# Designing a minibinder for an organic solvent tolerance-like domain

Target sequence: MISWKLMFYKLLFLILFPLSAFAQEYEITSENIEINTDLNTISYENKVFFSSENIKFSADELKLNQNNDSFTAIGTPIKITFFDGSEFIEGEAEIIQIDSEKLVLSKNVSVIKSGNKINSEKMVVKLKKNDKS

Starting binder sequence: SSRRKVKIQLRIRPKNGGRIKYRAEFQRLLLRLLRRIARALRNGDERRARRIIRRLKRIVRAEGLEVDIEIEVD

Predicted structure:
Amino acid sequence: MISWKLMFYKLLFLILFPLSAFAQEYEITSENIEINTDLNTISYENKVFFSSENIKFSADELKLNQNNDSFTAIGTPIKITFFDGSEFIEGEAEIIQIDSEKLVLSKNVSVIKSGNKINSEKMVVKLKKNDKS
Amino acid sequence: SSRRKVKIQLRIRPKNGGRIKYRAEFQRLLLRLLRRIARALRNGDERRARRIIRRLKRIVRAEGLEVDIEIEVD
């Protein structure tokens, strides 16, 4: 009976994990969340961490604008790791913006790609791997 | 005519510095309740607004979170 109970527990964990993954597109943690009904925005304030499969970053503030489904983050600096379609890239910027098509890094941008440090004022990164031209 | 503007700020934070897990269904529920509070206040129905505020606080506190509501009426 032990092997049957272990198999049942494994099935429960598998079911729970897919259900949790289905309900979880990303995780956001912060000290404060502020919802503004007039602007249709959600603001995450202080010690913000954003985590998804392909993007992770720390920031001072994160704002979700529901009118255009975009994220804007501000930090001093933001530390970010993201998948660009071929590799994971580590970087810093003071401002990032994320929508369904792209990630934009702005102000004092520094990224490390394949061991090379690249500095810029602005960097635009396509997020979709399956983009057919 | 009445030119009431109702602005609601809802602040949510972890009770012990923990994580706030954000889900779309939870967000939609909070937004729906906040819009109902605003409507009740614009209509002068303070009793309904207070009742919805209590329900909103209960829902947030059931997640182990602290909640503050600030309301401005102009």

The target is a bacterial organic solvent tolerance-like N-terminal domain-containing protein, and the binder is a 74-residue minibinder. The site is mostly β-strand and centres on target residues E27 to D38, with N40, I42, Y44, K47, F49 and Q66 nearby. It mixes hydrophobic side chains with acidic and other polar ones.

All structures and outcomes here are computed estimates of the interface, untested by experiment. Each variant is made from the baseline, the best design so far, and compared with it. Its mutations carry forward only if it becomes the new baseline.

## The binder's strand, loop and helix

The starting design has no reliable modelled position on the target, so its contacts are unknown. What does R13K/L31T, in the binder's first strand and first helix, do?

Prediction: The pair is predicted to be neutral. The binder's placement stays uncertain, leaving no contacts to interpret.

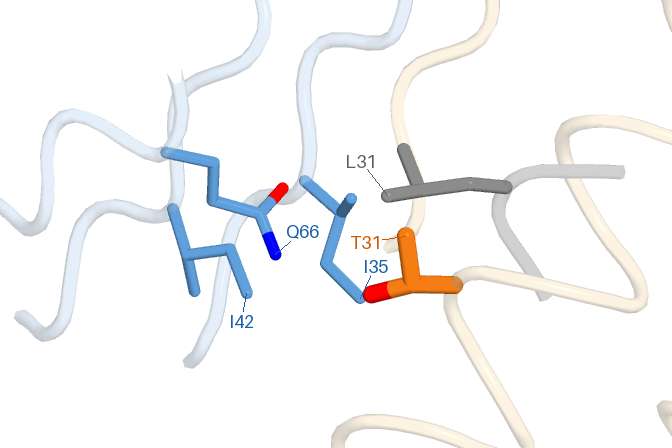
L31T near target I35, I42 and Q66, with the old side chain gray, the new one orange and target residues blue. Each close-up shows one of several predicted models, with close polar atoms joined by dashes; the text follows the consensus of the predictions, so the two can differ.

How does L10D/I12L fare, changing two hydrophobic strand residues with no known partners?

Prediction: It underperforms in silico, again without a dependable pose. Aspartate is generally a poor strand former, which may matter, but the mutations are not tested separately.

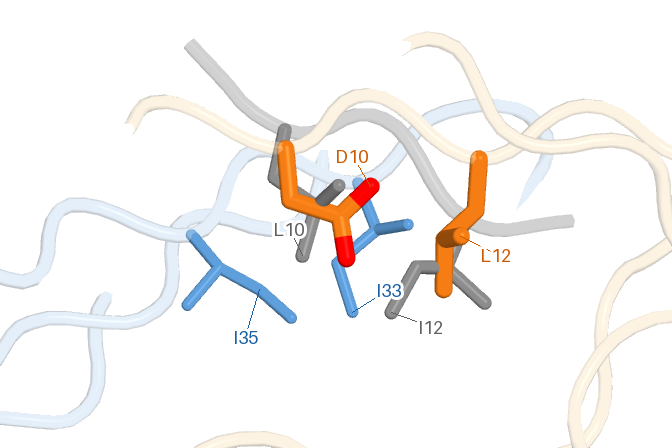
L10D/I12L with target I33 and I35.

Binder Y22 lies in a loop, its contacts likewise undefined. What follows from Y22L?

Prediction: Binding is expected to stay about the same. Trading the ring for a branched aliphatic side chain leaves the placement unresolved.

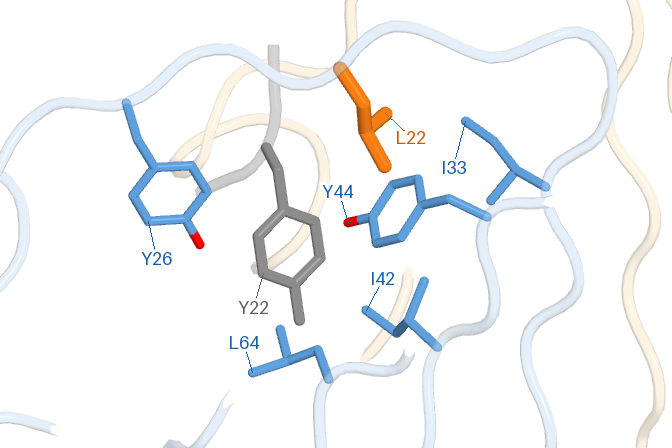
Y22L with target Y26, I33, I42, Y44 and L64.

What happens when L30P replaces a leucine of the first helix, also without an established partner?

Prediction: The mutation is predicted to be deleterious. No reliable pose emerges, but proline lacks a backbone NH and probably disturbs the helix.

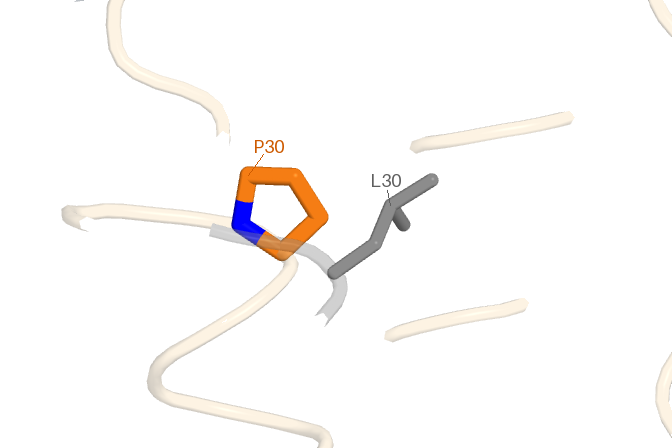
L30P, with the old binder laid onto the new pose.

Binder Q27 and R35 sit on the same helix, with no contacts yet assigned. How does Q27K/R35H compare?

Prediction: It performs about as well as the baseline in silico. In effect a positive charge moves along the helix, and the pose remains unsettled.

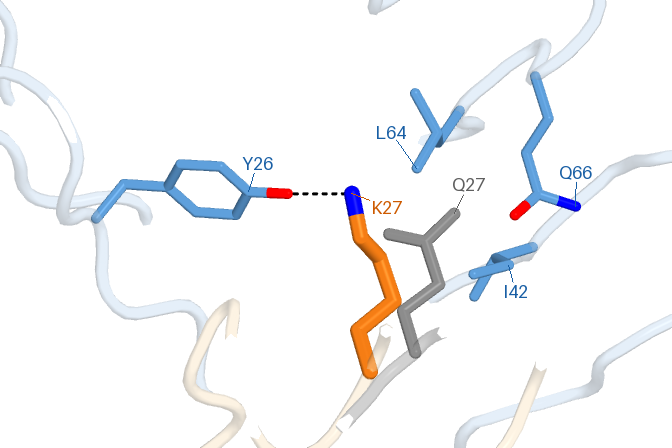
Q27K with target Y26, I42, L64 and Q66.

Back in the unplaced loop, what does Y22W do?

Prediction: It is predicted to strengthen binding greatly and becomes the baseline. The binder now has a defined pose. Its W22 makes a backbone-to-backbone hydrogen bond with target I28, hydrogen-bonds to target S30, and rests against target T29, N32, I33 and Y44. The broad indole probably fills this partly polar, partly hydrophobic patch as neither tyrosine nor leucine can.

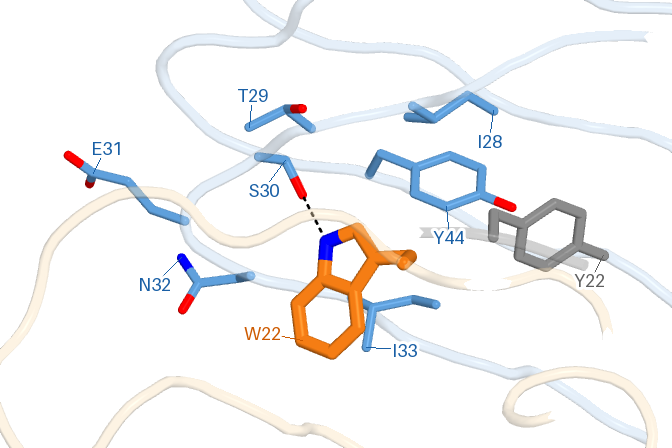
Y22W with target I28, T29, S30, E31, N32, I33 and Y44.

## The helix face and the start of the strand

Binder K5, in a loop, has no lasting target contact, while helix residue L31 leans on target Q66. What is the effect of K5L/L31T?

Prediction: This variant is expected to be a much weaker binder. L5 finds no steady partner, and T31 only grazes target I35, I42 and Q66, although binder R35 gains a hydrogen bond to target N40. Looser helix packing may contribute, but K5L could also be responsible. The earlier neutral variant containing L31T had no defined interface to lose.

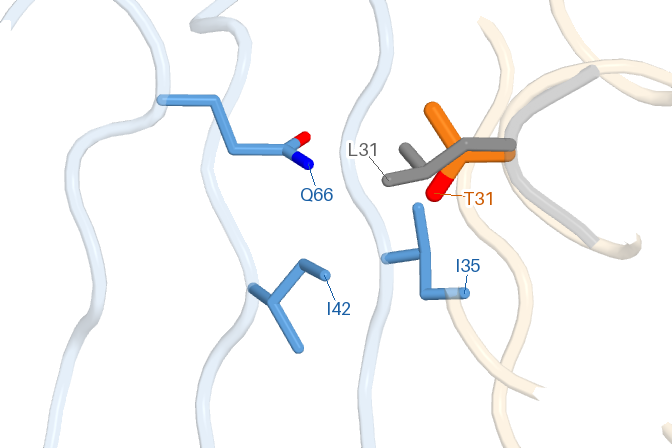
L31T with target I35, I42 and Q66, the old binder laid onto the new pose.

Binder I8 lies against target T37 and hydrogen-bonds to it through the backbone, and L31 touches target Q66. How does I8T/L31Y fare?

Prediction: It is far inferior by the score. T8 hydrogen-bonds to target T37 but loses the backbone pairing and packing. Y31 reaches target I35, T37 and N40, hydrogen-bonding to the last. The new polar contacts may not repay the lost strand pairing, or the tyrosine may be too bulky.

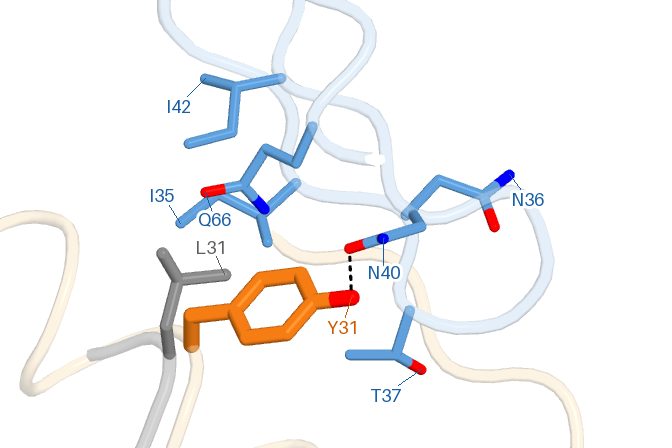
L31Y with target I35, N36, T37, N40, I42 and Q66.

## Around the target's glutamates

Binder loop residue K21 forms a salt bridge with target E27. What does K21E do?

Prediction: It is predicted to weaken binding. E21 touches target E27 and T29, bringing like charges together. Replacing attraction with repulsion is the likely cost, despite a new hydrogen bond from binder R35 to target N40.

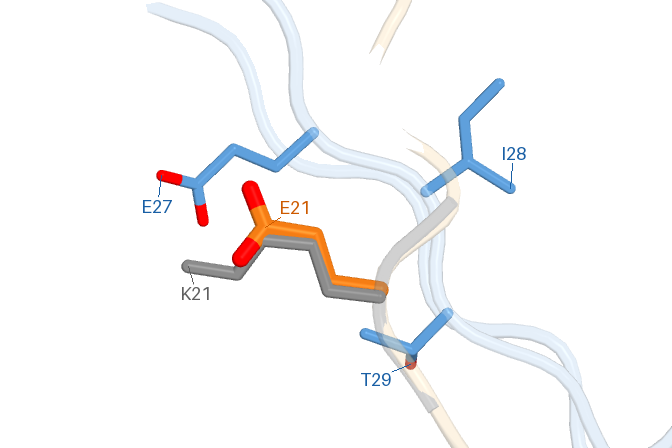
K21E with target E27, I28 and T29.

On the binder's strand, R11 lies along target E34 and forms a salt bridge with it. What about R11N?

Prediction: The variant underperforms in silico. N11 still touches target E34, but the short, neutral amide cannot make the salt bridge, which probably explains the decline.

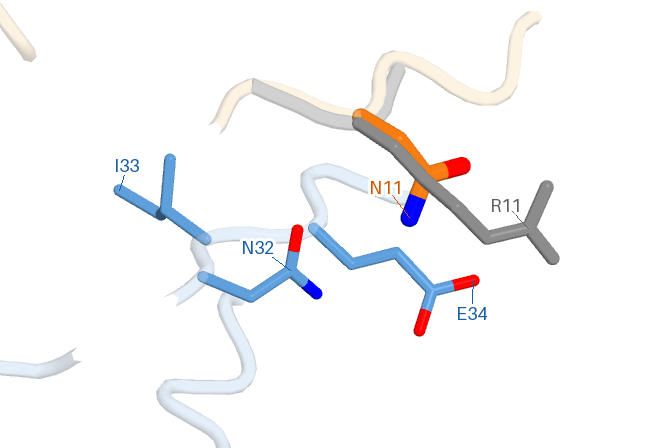
R11N with target N32, I33 and E34.

R11K/L30K changes that same partner of target E34, along with a helix leucine that rests on target I35. What is the result?

Prediction: A weaker binder is expected. Both lysines keep those neighbours, but K11 makes no salt bridge. Binder Q27 shifts from target Y44 to I42, losing a hydrogen bond, and binder I8 loses its packing against target T37, while the loop gains contacts at target S30 and E31. Lysine may lack arginine's reach at position 11, and a charge may sit poorly beside target I35; either could account for the result.

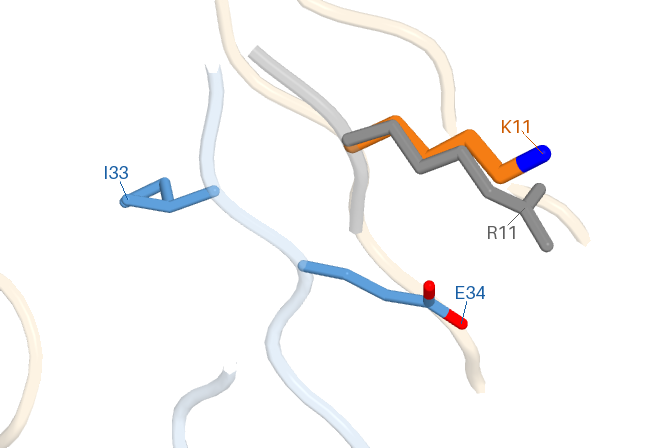
R11K with target I33 and E34.

## The binder's loops

Binder K5 has no steady partner, and W22 contacts target I28, T29, S30, N32, I33 and Y44. How does K5H/W22V compare?

Prediction: It is predicted to be strongly deleterious. V22 keeps the backbone bond to target I28 but packs only against target I33, and nearby contacts rearrange. H5 gains a hydrogen bond to target D38. Losing the indole is the likeliest cause, given the effect of Y22W alone, although K5H is not ruled out.

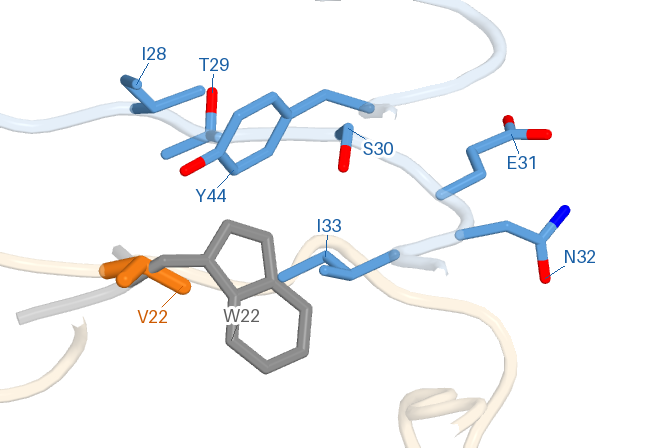
W22V with target I28, T29, S30, E31, N32, I33 and Y44.

## The paired strands and the adjoining helix

Binder L10 meets target I35 through both backbone pairing and packing, while L31 touches target Q66. What does L10F/L31Q do?

Prediction: It underperforms by a wide margin in silico. F10 keeps both interactions, Q31 lies against target I42, and binder L34 loses contact with target T37. The larger ring may displace the helix, or glutamine may be too polar for this face. The contacts do not distinguish the two.

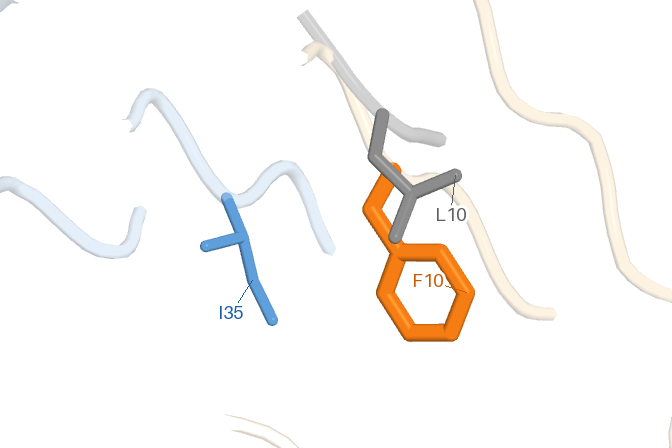
L10F with target I35.

Near the start of the binder's strand, K7 rests against target D38. What follows from K7L?

Prediction: It is predicted to weaken binding sharply. L7 still touches target D38. A hydrophobic side chain may be a poor neighbour for a carboxylate, but the contacts do not explain so large an effect.

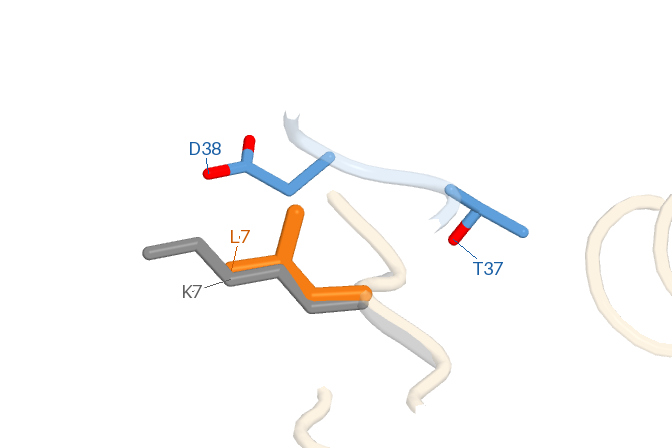
K7L with target T37 and D38, the old binder laid onto the new pose.

Binder I12 pairs with the backbone of target I33 and packs against it, and L31 still touches target Q66. How does I12V/L31V fare?

Prediction: It outperforms the baseline in silico and replaces it. V12 preserves both interactions, while V31 now sits against target I35. Binder R13 gains contact with target N32, and binder R35 hydrogen-bonds to target N40. A compact hydrophobic residue may seat the helix better, though neither mutation is isolated. The R35 bond also appears in inferior variants, so it is unlikely to be the whole explanation.

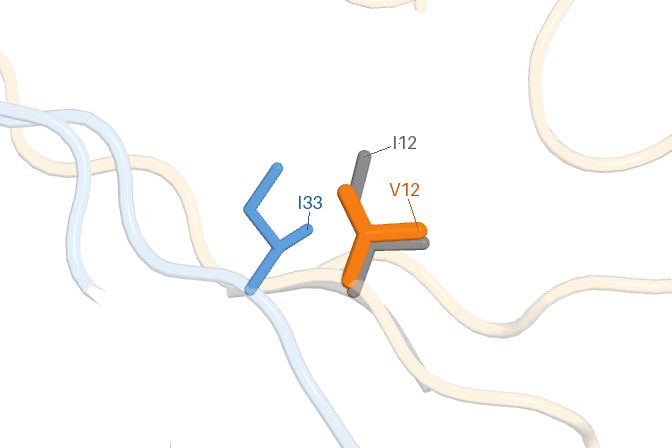
I12V with target I33.

Binder L10 pairs with and packs against target I35, and helix residue L34 covers target I35 and T37. What is the effect of L10K/L34Q?

Prediction: The variant is far inferior by the score, and the binder can no longer be placed reliably. Charged and polar replacements probably dismantle the hydrophobic cluster around target I35, and may also disturb the binder's own fold.

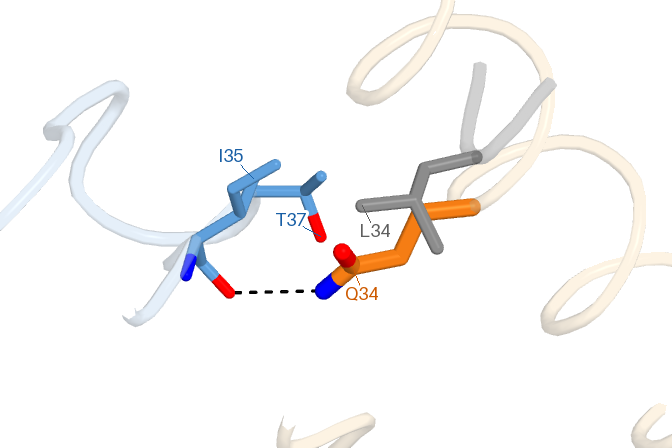
L34Q with target I35 and T37.

Binder Q9 touches and hydrogen-bonds to target E34, while V12 pairs with and packs against target I33. What does Q9L/V12L do?

Prediction: The pair is predicted to be beneficial and joins the baseline. L9 gives up the hydrogen bond but lies across target E34 and N36. L12 keeps the interactions with target I33, and binder R13 leaves target N32. Broader packing may outweigh the lost bond, though either mutation could be responsible. Leucine's acceptance at position 12 hints that aspartate was the liability in L10D/I12L.

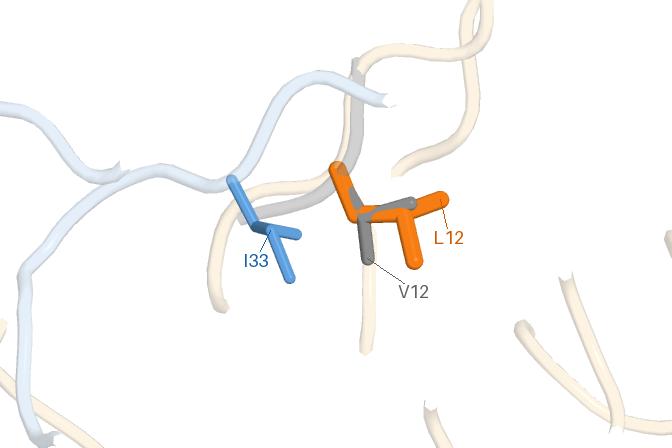
V12L with target I33.

In this baseline, binder K7 both touches target D38 and forms a salt bridge with it. How does K7S compare?

Prediction: It is predicted to be neutral, so the baseline keeps K7. S7 touches target D38 without the salt bridge, suggesting that the charge is dispensable. The K7L penalty may therefore reflect adding leucine more than removing lysine, although the baselines differ.

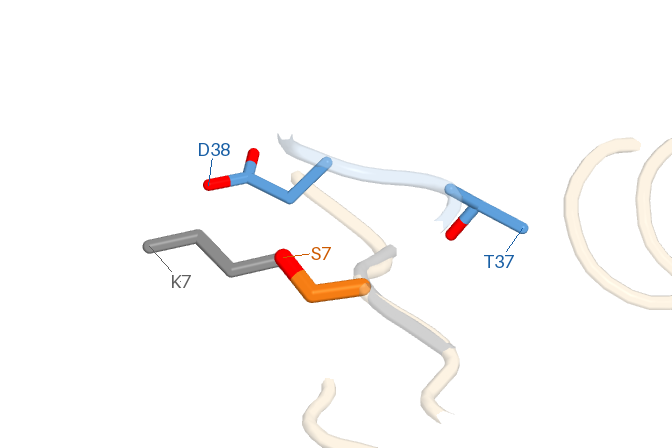
K7S with target T37 and D38.

## The whole interface

The best design carries Q9L/I12L/Y22W/L31V relative to the start. It has a confidently modelled interface and is expected to be a much stronger binder.

Final binder sequence: SSRRKVKILLRLRPKNGGRIKWRAEFQRLLVRLLRRIARALRNGDERRARRIIRRLKRIVRAEGLEVDIEIEVD

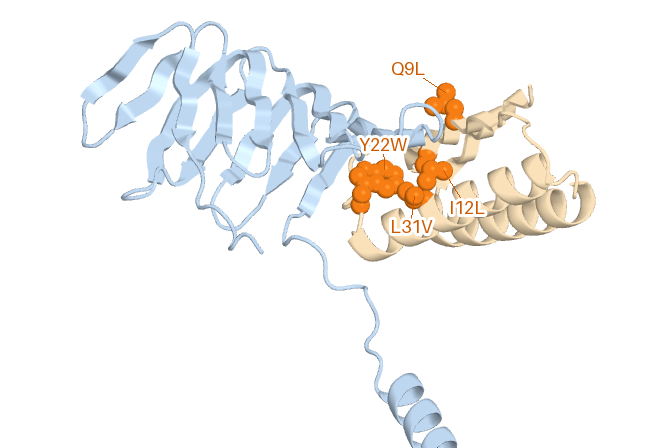
The final complex, with the target pale blue, the binder pale orange and side chains that differ from the start as orange spheres.

The predictions favor tryptophan at binder position 22 most clearly. It spans target T29, N32, I33 and Y44, while the loop backbone at positions 20 and 22 bonds to target S30 and I28. Designs with tyrosine, leucine or valine there all fall well short.

They also favor a strand whose positions 8, 10 and 12 pair with target T37, I35 and I33 and carry aliphatic side chains. From the helix, binder L30, V31 and L34 gather around target I35, while binder Q27 hydrogen-bonds to target Y44. Binder L9 adds packing across target E34 and N36. These aliphatic preferences rest on paired mutations, so they are less certain position by position.

Among the charges, the predictions favor binder K21 opposite target E27 and arginine at position 11 opposite target E34, whereas position 7 accepts lysine or serine. They argue against an acid at binder position 21, leucine at 7, proline within the helix, and polar, charged or bulky aromatic replacements in the cluster around target I35.